Nanobody variants against a Bacillaceae peptidyl-tRNA hydrolase

The target was peptidyl-tRNA hydrolase from Bacillaceae.

Target sequence: MDNEVIQYFVVNSDLKMEPGKVAAQVAHAATISTINMVSANNCQFPDYFDYFVEWYQAGMSKIVLKGTETELYKLKENGFYSIRDRSFSHLPDGALTVVSLPPMPRLIGQRFIGEFSLY

Starting nanobody, numbered sequentially along the chain: EVQLLESGGGEVQPGGSLRLSCAASGFTISEHYMSWYRQAPGKQREWVSVIRPSGGTRYAESVKGRFTISRDNAKNTLYLQMSSLRAEDTAVYYCAKFTVSGGIVSDYWGQGTLVTVKP

Predicted structure:
């Protein structure tokens, strides 16, 4: 299990989103990250493409975690994918709802998300 | 135009060995992610192993240490060396080529070869 390739998502628990909204926001994050990973000219994480292929073939396992807004912004500083939603904020782009990582082995993931709890 | 032809399946006793082959035509296997999958009766097809263009290999946990994926680039042929076979390894084994075309991620599959490990 330690070598299993997983896509991690961290949801902004400070927004207190209803479960259905969380599901939709995570689905959106999964969609934009996958589109980016298969983009020949615009992929943000080309060094993770080997993991993307393995992940796809092995069943596209996902783990959804939660964190505070501050923790999500800190995680986002790594350049990971993010989703915003205007429903929760006066900000022009809306509130940060989900940060998603490219697929990666559990051991690599621990360095970024080891302190986050399951949603 | 792409063709994948698996062979080498058969009946074997527990603890035994088999080598599966996949003859490829219409493309150069060393340029692609090449994989083995298997499907036991009544179960979903599951990923077994991948060899990357770089030559790097990955394995499902259930077969790690027992199966070895390899290729012979001169023969354009992919192999799966299976050892220490168990009853749960009984399945149709498929060779696959990872493909991205027009923004669609998929695998091209061969016809499969049956491996039966007798109780």
């Amino acid at each position: 299990m330690d070598n299993e390739v997983i896509q991690y998502f961290v949801v902004n628990s400070d927004l207190k989103m209803e479960p259905g909204k969380v599901a939709a926001q995570v689905a959106h994050a999964a969609t934009i990250s996958t589109i980016n990973m298969v983009s020949a000219n615009n992929c943000q994480f080309p060094d993770y493409f080997d993991y993307f292929v393995e992940w796809y073939q092995a069943g596209m396992s996902k783990i959804v975690l939660k964190g505070t807004e501050t923790e999500l912004y800190k995680l986002k500083e790594n350049g990971f994918y993010s989703i915003r939603d205007r429903s929760f904020s006066h900000l022009p782009d809306g509130a940060l709802t989900v940060v998603s990582l490219p697929p990666m082995p559990r051991l690599i993931g621990q360095r970024f998300i080891g302190e986050f709890s399951l949603y | 135009e792409v063709q994948l032809l698996e062979s080498g399946g058969g009946e074997v006793q527990p603890g035994g060995s088999l080598r599966l082959s996949c003859a490829a035509s219409g493309f150069t296997i060393s340029e692609h992610y090449m994989s083995w999958y298997r499907q036991a009766p009544g179960k979903q097809r599951e990923w077994v192993s991948v060899i990357r263009p770089s030559g790097g290999t990955r394995y499902a946990e259930s077969v790690k240490g027992r199966f070895t994926i390899s290729r012979d680039n001169a023969k354009n042929t992919l192999y799966l060396q299976m050892s220490s076979l168990r009853a749960e390894d009984t399945a149709v084994y498929y060779c696959a080529k990872f493909t991205v075309s027009g923004g669609i991620v998929s695998d091209y599959w061969g016809q499969g070869t049956l491996v039966t490990v007798k109780p």

All structures and effects on binding were computed rather than measured.

The first trial changed the binder's Tyr33 to Asn in CDR1. The tyrosine lay against target Phe49, Asp50 and Val53 and hydrogen-bonded to Asp50. With this replacement, the binder was predicted to bind less avidly than the starting design, which remained the running best. The variant could not be placed reliably, but asparagine was probably too small to cover the same helical surface.

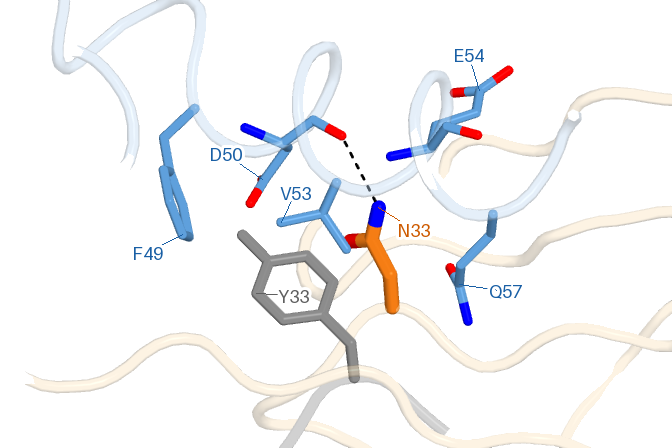
Tyr33 to Asn, with the old side chain gray, the new one orange, and target residues including Phe49, Asp50 and Val53 blue. The close-ups each come from a single predicted structure, whose polar contacts are dashed; a bond that most other predictions lack is treated as absent in the text.

Ser35 to Gly, also in CDR1, removed a hydroxyl at a position that hydrogen-bonded to target Gln57. Scoring suggested poorer binding, and serine was retained. The modelled complex was uncertain, although loss of that bond was a plausible cause.

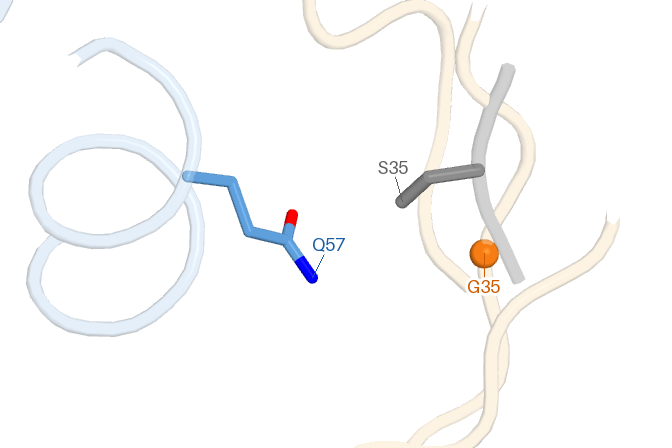
Ser35 to Gly, beside target Gln57.

In CDR3, Phe98 to Thr replaced a ring that rested on target Phe49, Val53 and Tyr56. Relative to the running best, the predicted interaction was weaker, and the variant was dropped. Its contacts could not be assigned, but a short, partly polar side chain presumably fitted this hydrophobic patch less well.

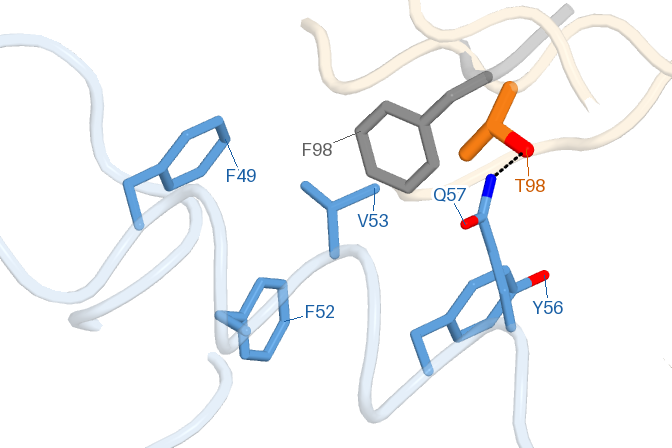
Phe98 to Thr, with target residues including Phe49, Val53 and Tyr56.

The next trial changed Arg58 to Tyr in CDR2. Arginine lay against target Glu54, formed a salt bridge with it and hydrogen-bonded to the backbone of target Asn3. Per the model, the replacement probably impaired recognition, so arginine stayed. No dependable structure emerged, though a neutral tyrosine could not have preserved the salt bridge.

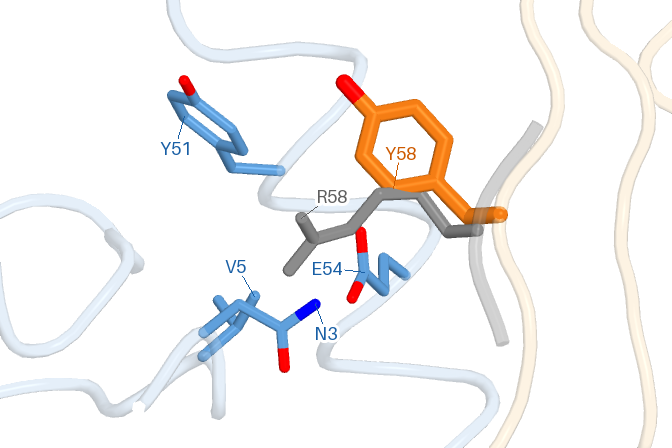
Arg58 to Tyr, with target Asn3, Val5, Tyr51 and Glu54.

Glu31 to Asp shortened a CDR1 side chain that had no consistent contact with the target. After this replacement, the binder was expected to lose affinity, and it was not carried forward. Its placement was uncertain, and the contacts did not explain the result.

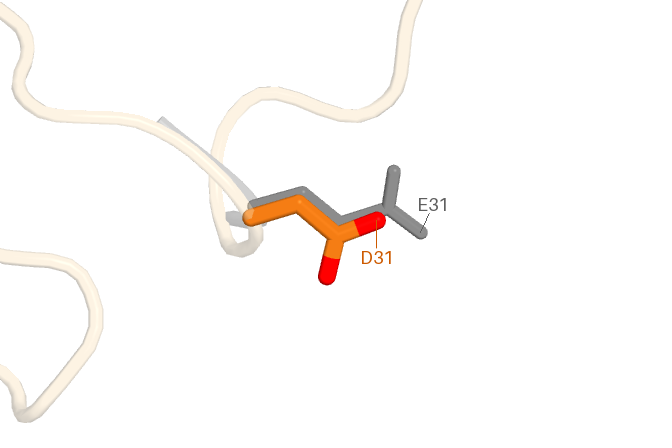
Glu31 to Asp, with no target residue near enough to draw.

Asp107 to Asn neutralized a CDR3 residue that hydrogen-bonded to target Gln57. With asparagine, the binder was predicted to bind far more avidly and became the running best. Asn107 kept the bond, and the binder's framework Tyr37 gained one to the backbone of Gln57. An amide may have been less costly to bury here than a carboxylate, and it could donate hydrogen bonds as well as accept them.

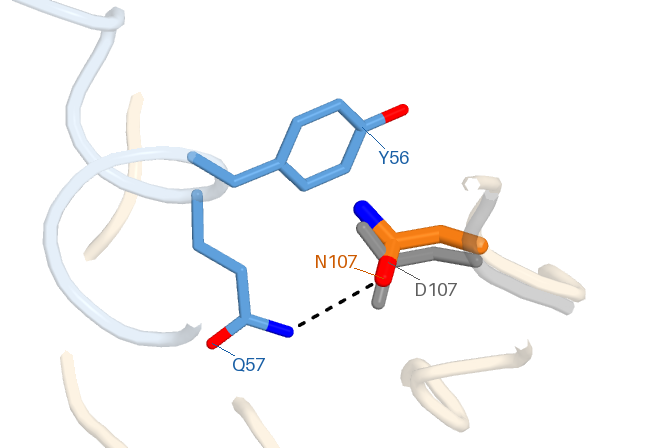
Asp107 to Asn, beside target Tyr56 and Gln57.

Val105 to Pro altered a CDR3 residue that contacted target Val38 and Tyr56 and hydrogen-bonded to Tyr56 through its own backbone. Scoring suggested better binding, and proline joined Asn107 in the running best. The contacts were unchanged and so did not explain the gain. The proline ring may have stiffened the loop in a shape suited to binding.

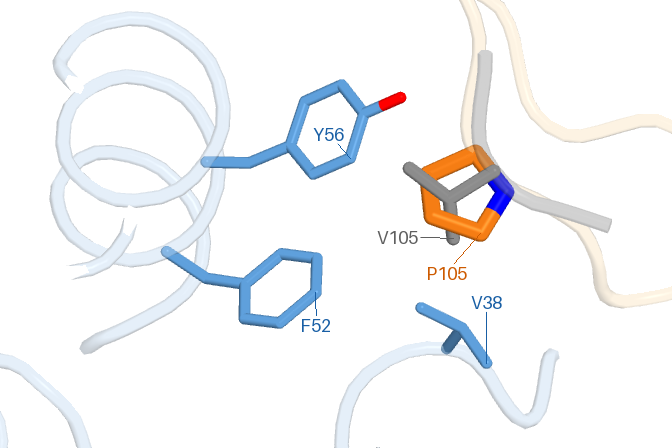
Val105 to Pro, with target Val38, Phe52 and Tyr56.

Ser106 to Ile enlarged the neighboring CDR3 residue, which only grazed target Tyr56. The replacement made the computed interaction weaker than that of the running best and was discarded. Isoleucine also merely brushed Tyr56, so it may have added hydrophobic bulk without useful packing.

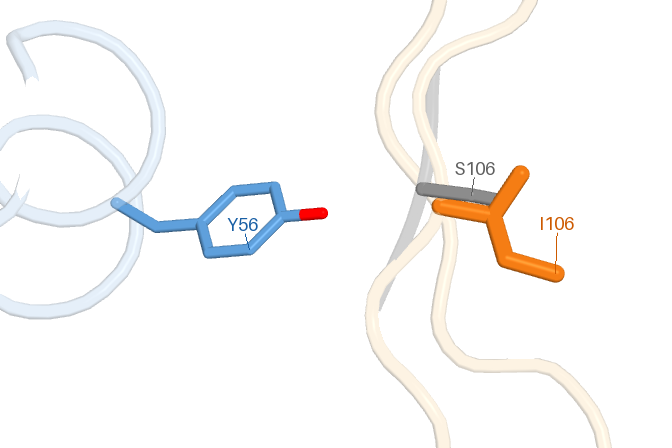
Ser106 to Ile, beside target Tyr56.

In CDR2, Arg52 to Leu replaced a residue that lay against target Asp50 and formed salt bridges with both Asp50 and Glu54. Per the model, recognition was probably severely impaired, and arginine was kept. Leucine still touched Asp50, but both bridges disappeared, which was the likely cause. Elsewhere, the binder's Tyr37 and Arg58 lost their hydrogen bonds to the target backbone, and its Phe98 lost contact with target Phe49.

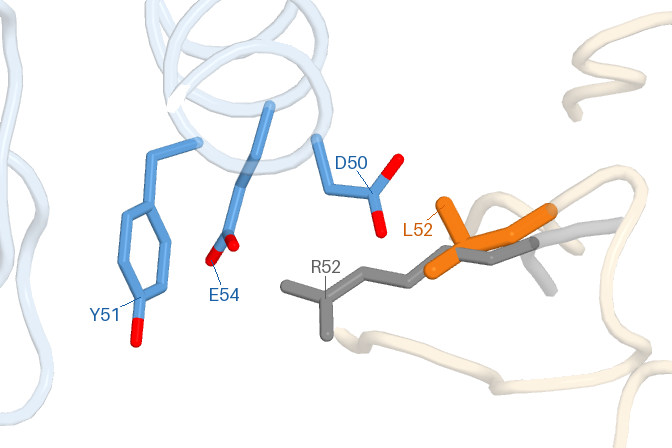
Arg52 to Leu, with target Asp50, Tyr51 and Glu54.

Phe98 to Leu put an aliphatic side chain at the CDR3 position facing target Phe49, Val53 and Tyr56. After this replacement, the binder showed a large predicted loss in affinity, leaving the running best unchanged. No reliable binding arrangement was found. Hydrophobicity alone apparently could not substitute for the broad, flat ring.

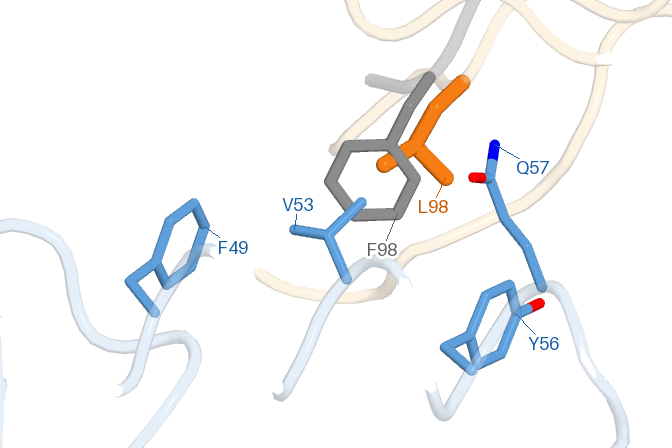
Phe98 to Leu, with target Phe49, Val53, Tyr56 and Gln57.

Tyr33 to Leu exchanged the CDR1 aromatic that covered target Phe49, Asp50 and Val53 and hydrogen-bonded to Asp50. With leucine, the binder was expected to bind far less avidly and was set aside. Its contacts were uncertain. Together with the asparagine variant, this suggested that neither polarity nor hydrophobicity sufficed in a smaller side chain.

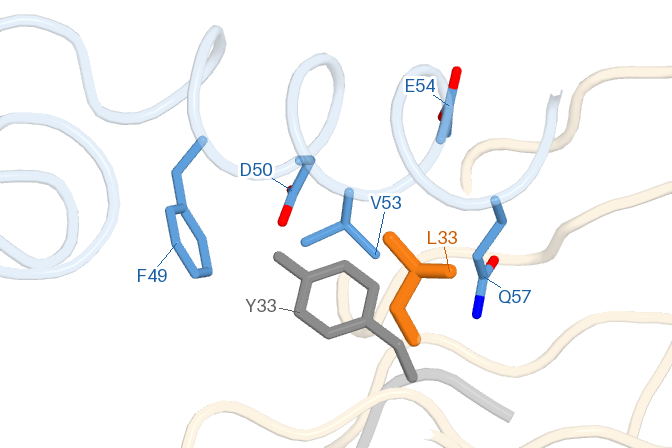
Tyr33 to Leu, with target residues including Phe49, Asp50 and Val53.

Arg52 to Lys preserved the positive charge that paired CDR2 with target Asp50 and Glu54. Scoring suggested much poorer binding, so arginine again stayed. The model did not settle on a trustworthy complex. Since leucine had also fared badly, the position probably needed arginine's broad guanidinium group to engage both carboxylates at once.

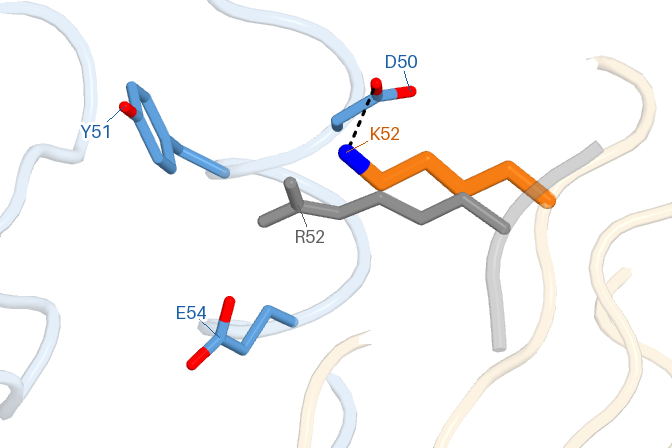
Arg52 to Lys, with target Asp50, Tyr51 and Glu54.

Another CDR2 trial changed the binder's Pro53 to Leu, at a position without persistent target contact. Relative to the running best, the predicted interaction was far weaker, and proline was retained. The variant's position was unresolved, and the contacts offered no explanation. Proline may have shaped the loop that presented the adjacent Arg52.

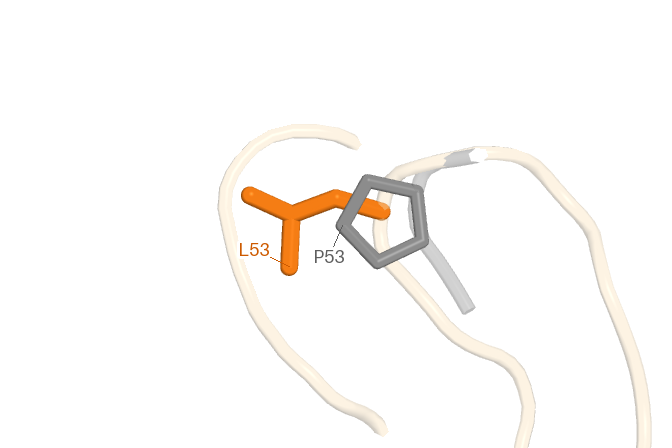
Pro53 to Leu, with no target residue near enough to draw.

Phe98 to Lys introduced a charge where the CDR3 ring met target Phe49, Val53 and Tyr56. Per the model, this probably impaired recognition greatly, and the variant was rejected. Its geometry was unreliable. Like threonine and leucine, lysine lacked an aromatic face, and burying its charge may have carried a further cost.

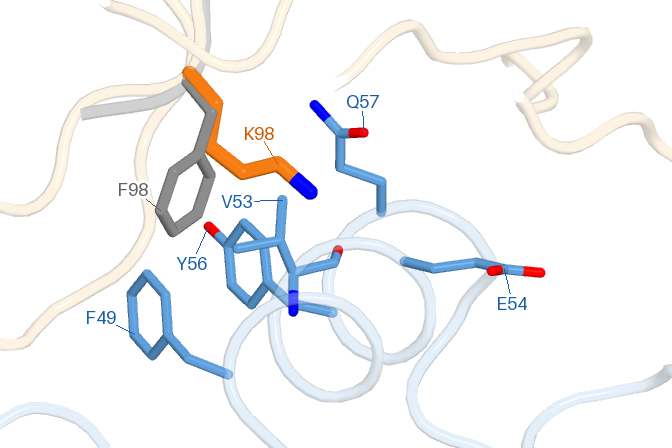
Phe98 to Lys, laid onto the earlier design's pose, with target residues including Phe49, Val53 and Tyr56.

Thr99 to Glu added a negative charge at a CDR3 position with no stable target contact. After this replacement, the binder showed a predicted gain in affinity and became the running best. Glutamate made no lasting contact either, so the reason was unclear, although an indirect effect on the loop was possible.

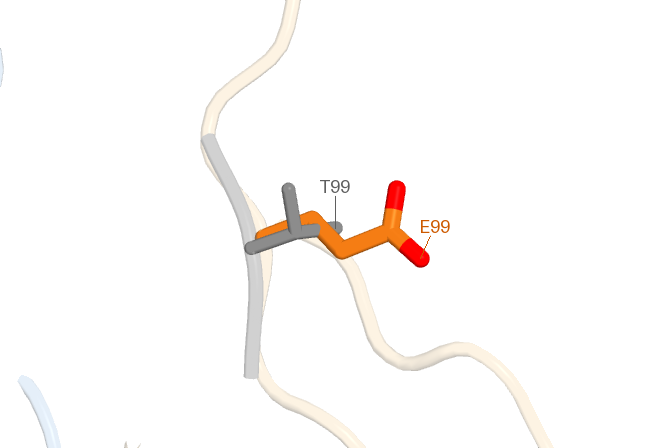
Thr99 to Glu, with no target residue near enough to draw.

Val50 to His placed a larger, polar side chain at a CDR2 position that scarcely reached target Gln57. With histidine, the binder was predicted to bind far less avidly, and valine was kept. His50 lay against target Glu54, and both it and the binder's Trp47 gained hydrogen bonds to Gln57. However, the binder's Ser35 and Tyr37 lost their bonds to that residue, and its Phe98 lost contact with target Phe49. The new contacts apparently displaced a more favorable arrangement.

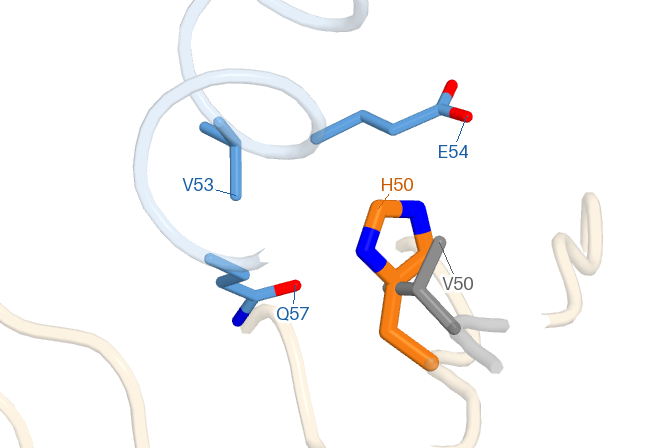
Val50 to His, with target Val53, Glu54 and Gln57.

The best design overall combined Thr99 to Glu, Val105 to Pro and Asp107 to Asn, and its predicted binding was far better than that of the starting design. Its confidently modelled interface also included binder Val100 against target Val38, a hydrogen bond from binder Glu61 to the backbone of target Met1, and further contact between binder Arg58 and target Asn3. These contacts could not be traced to any single replacement.

Final sequence: EVQLLESGGGEVQPGGSLRLSCAASGFTISEHYMSWYRQAPGKQREWVSVIRPSGGTRYAESVKGRFTISRDNAKNTLYLQMSSLRAEDTAVYYCAKFEVSGGIPSNYWGQGTLVTVKP

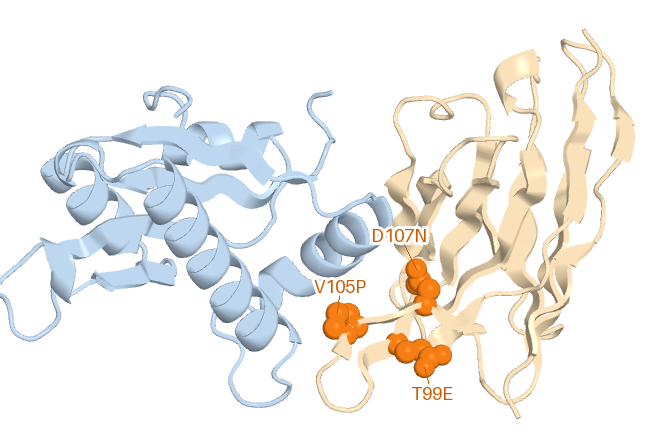
The final complex, with the target pale blue, the binder pale orange and side chains that differ from the start as orange spheres.

Overall, the predictions favored a binder with aromatic rings at Tyr33 and Phe98, covering the helical patch formed by target Phe49, Val53 and Tyr56. They favored arginine at binder position 52, facing target Asp50 and Glu54, and at position 58, facing target Glu54 and Asn3. Target Gln57 was best served by neutral hydrogen-bonding partners, the binder's Ser35, Tyr37 and Asn107, with Trp47 packed alongside. Proline was preferred at binder position 105, against target Val38 and Tyr56, while the binder's Glu31, Pro53 and Glu99 were preferred for reasons the contacts did not reveal. The predictions argued against removing either aromatic ring, exchanging either arginine (even for lysine at position 52), placing isoleucine at binder position 106, or crowding target Gln57 with histidine at binder position 50.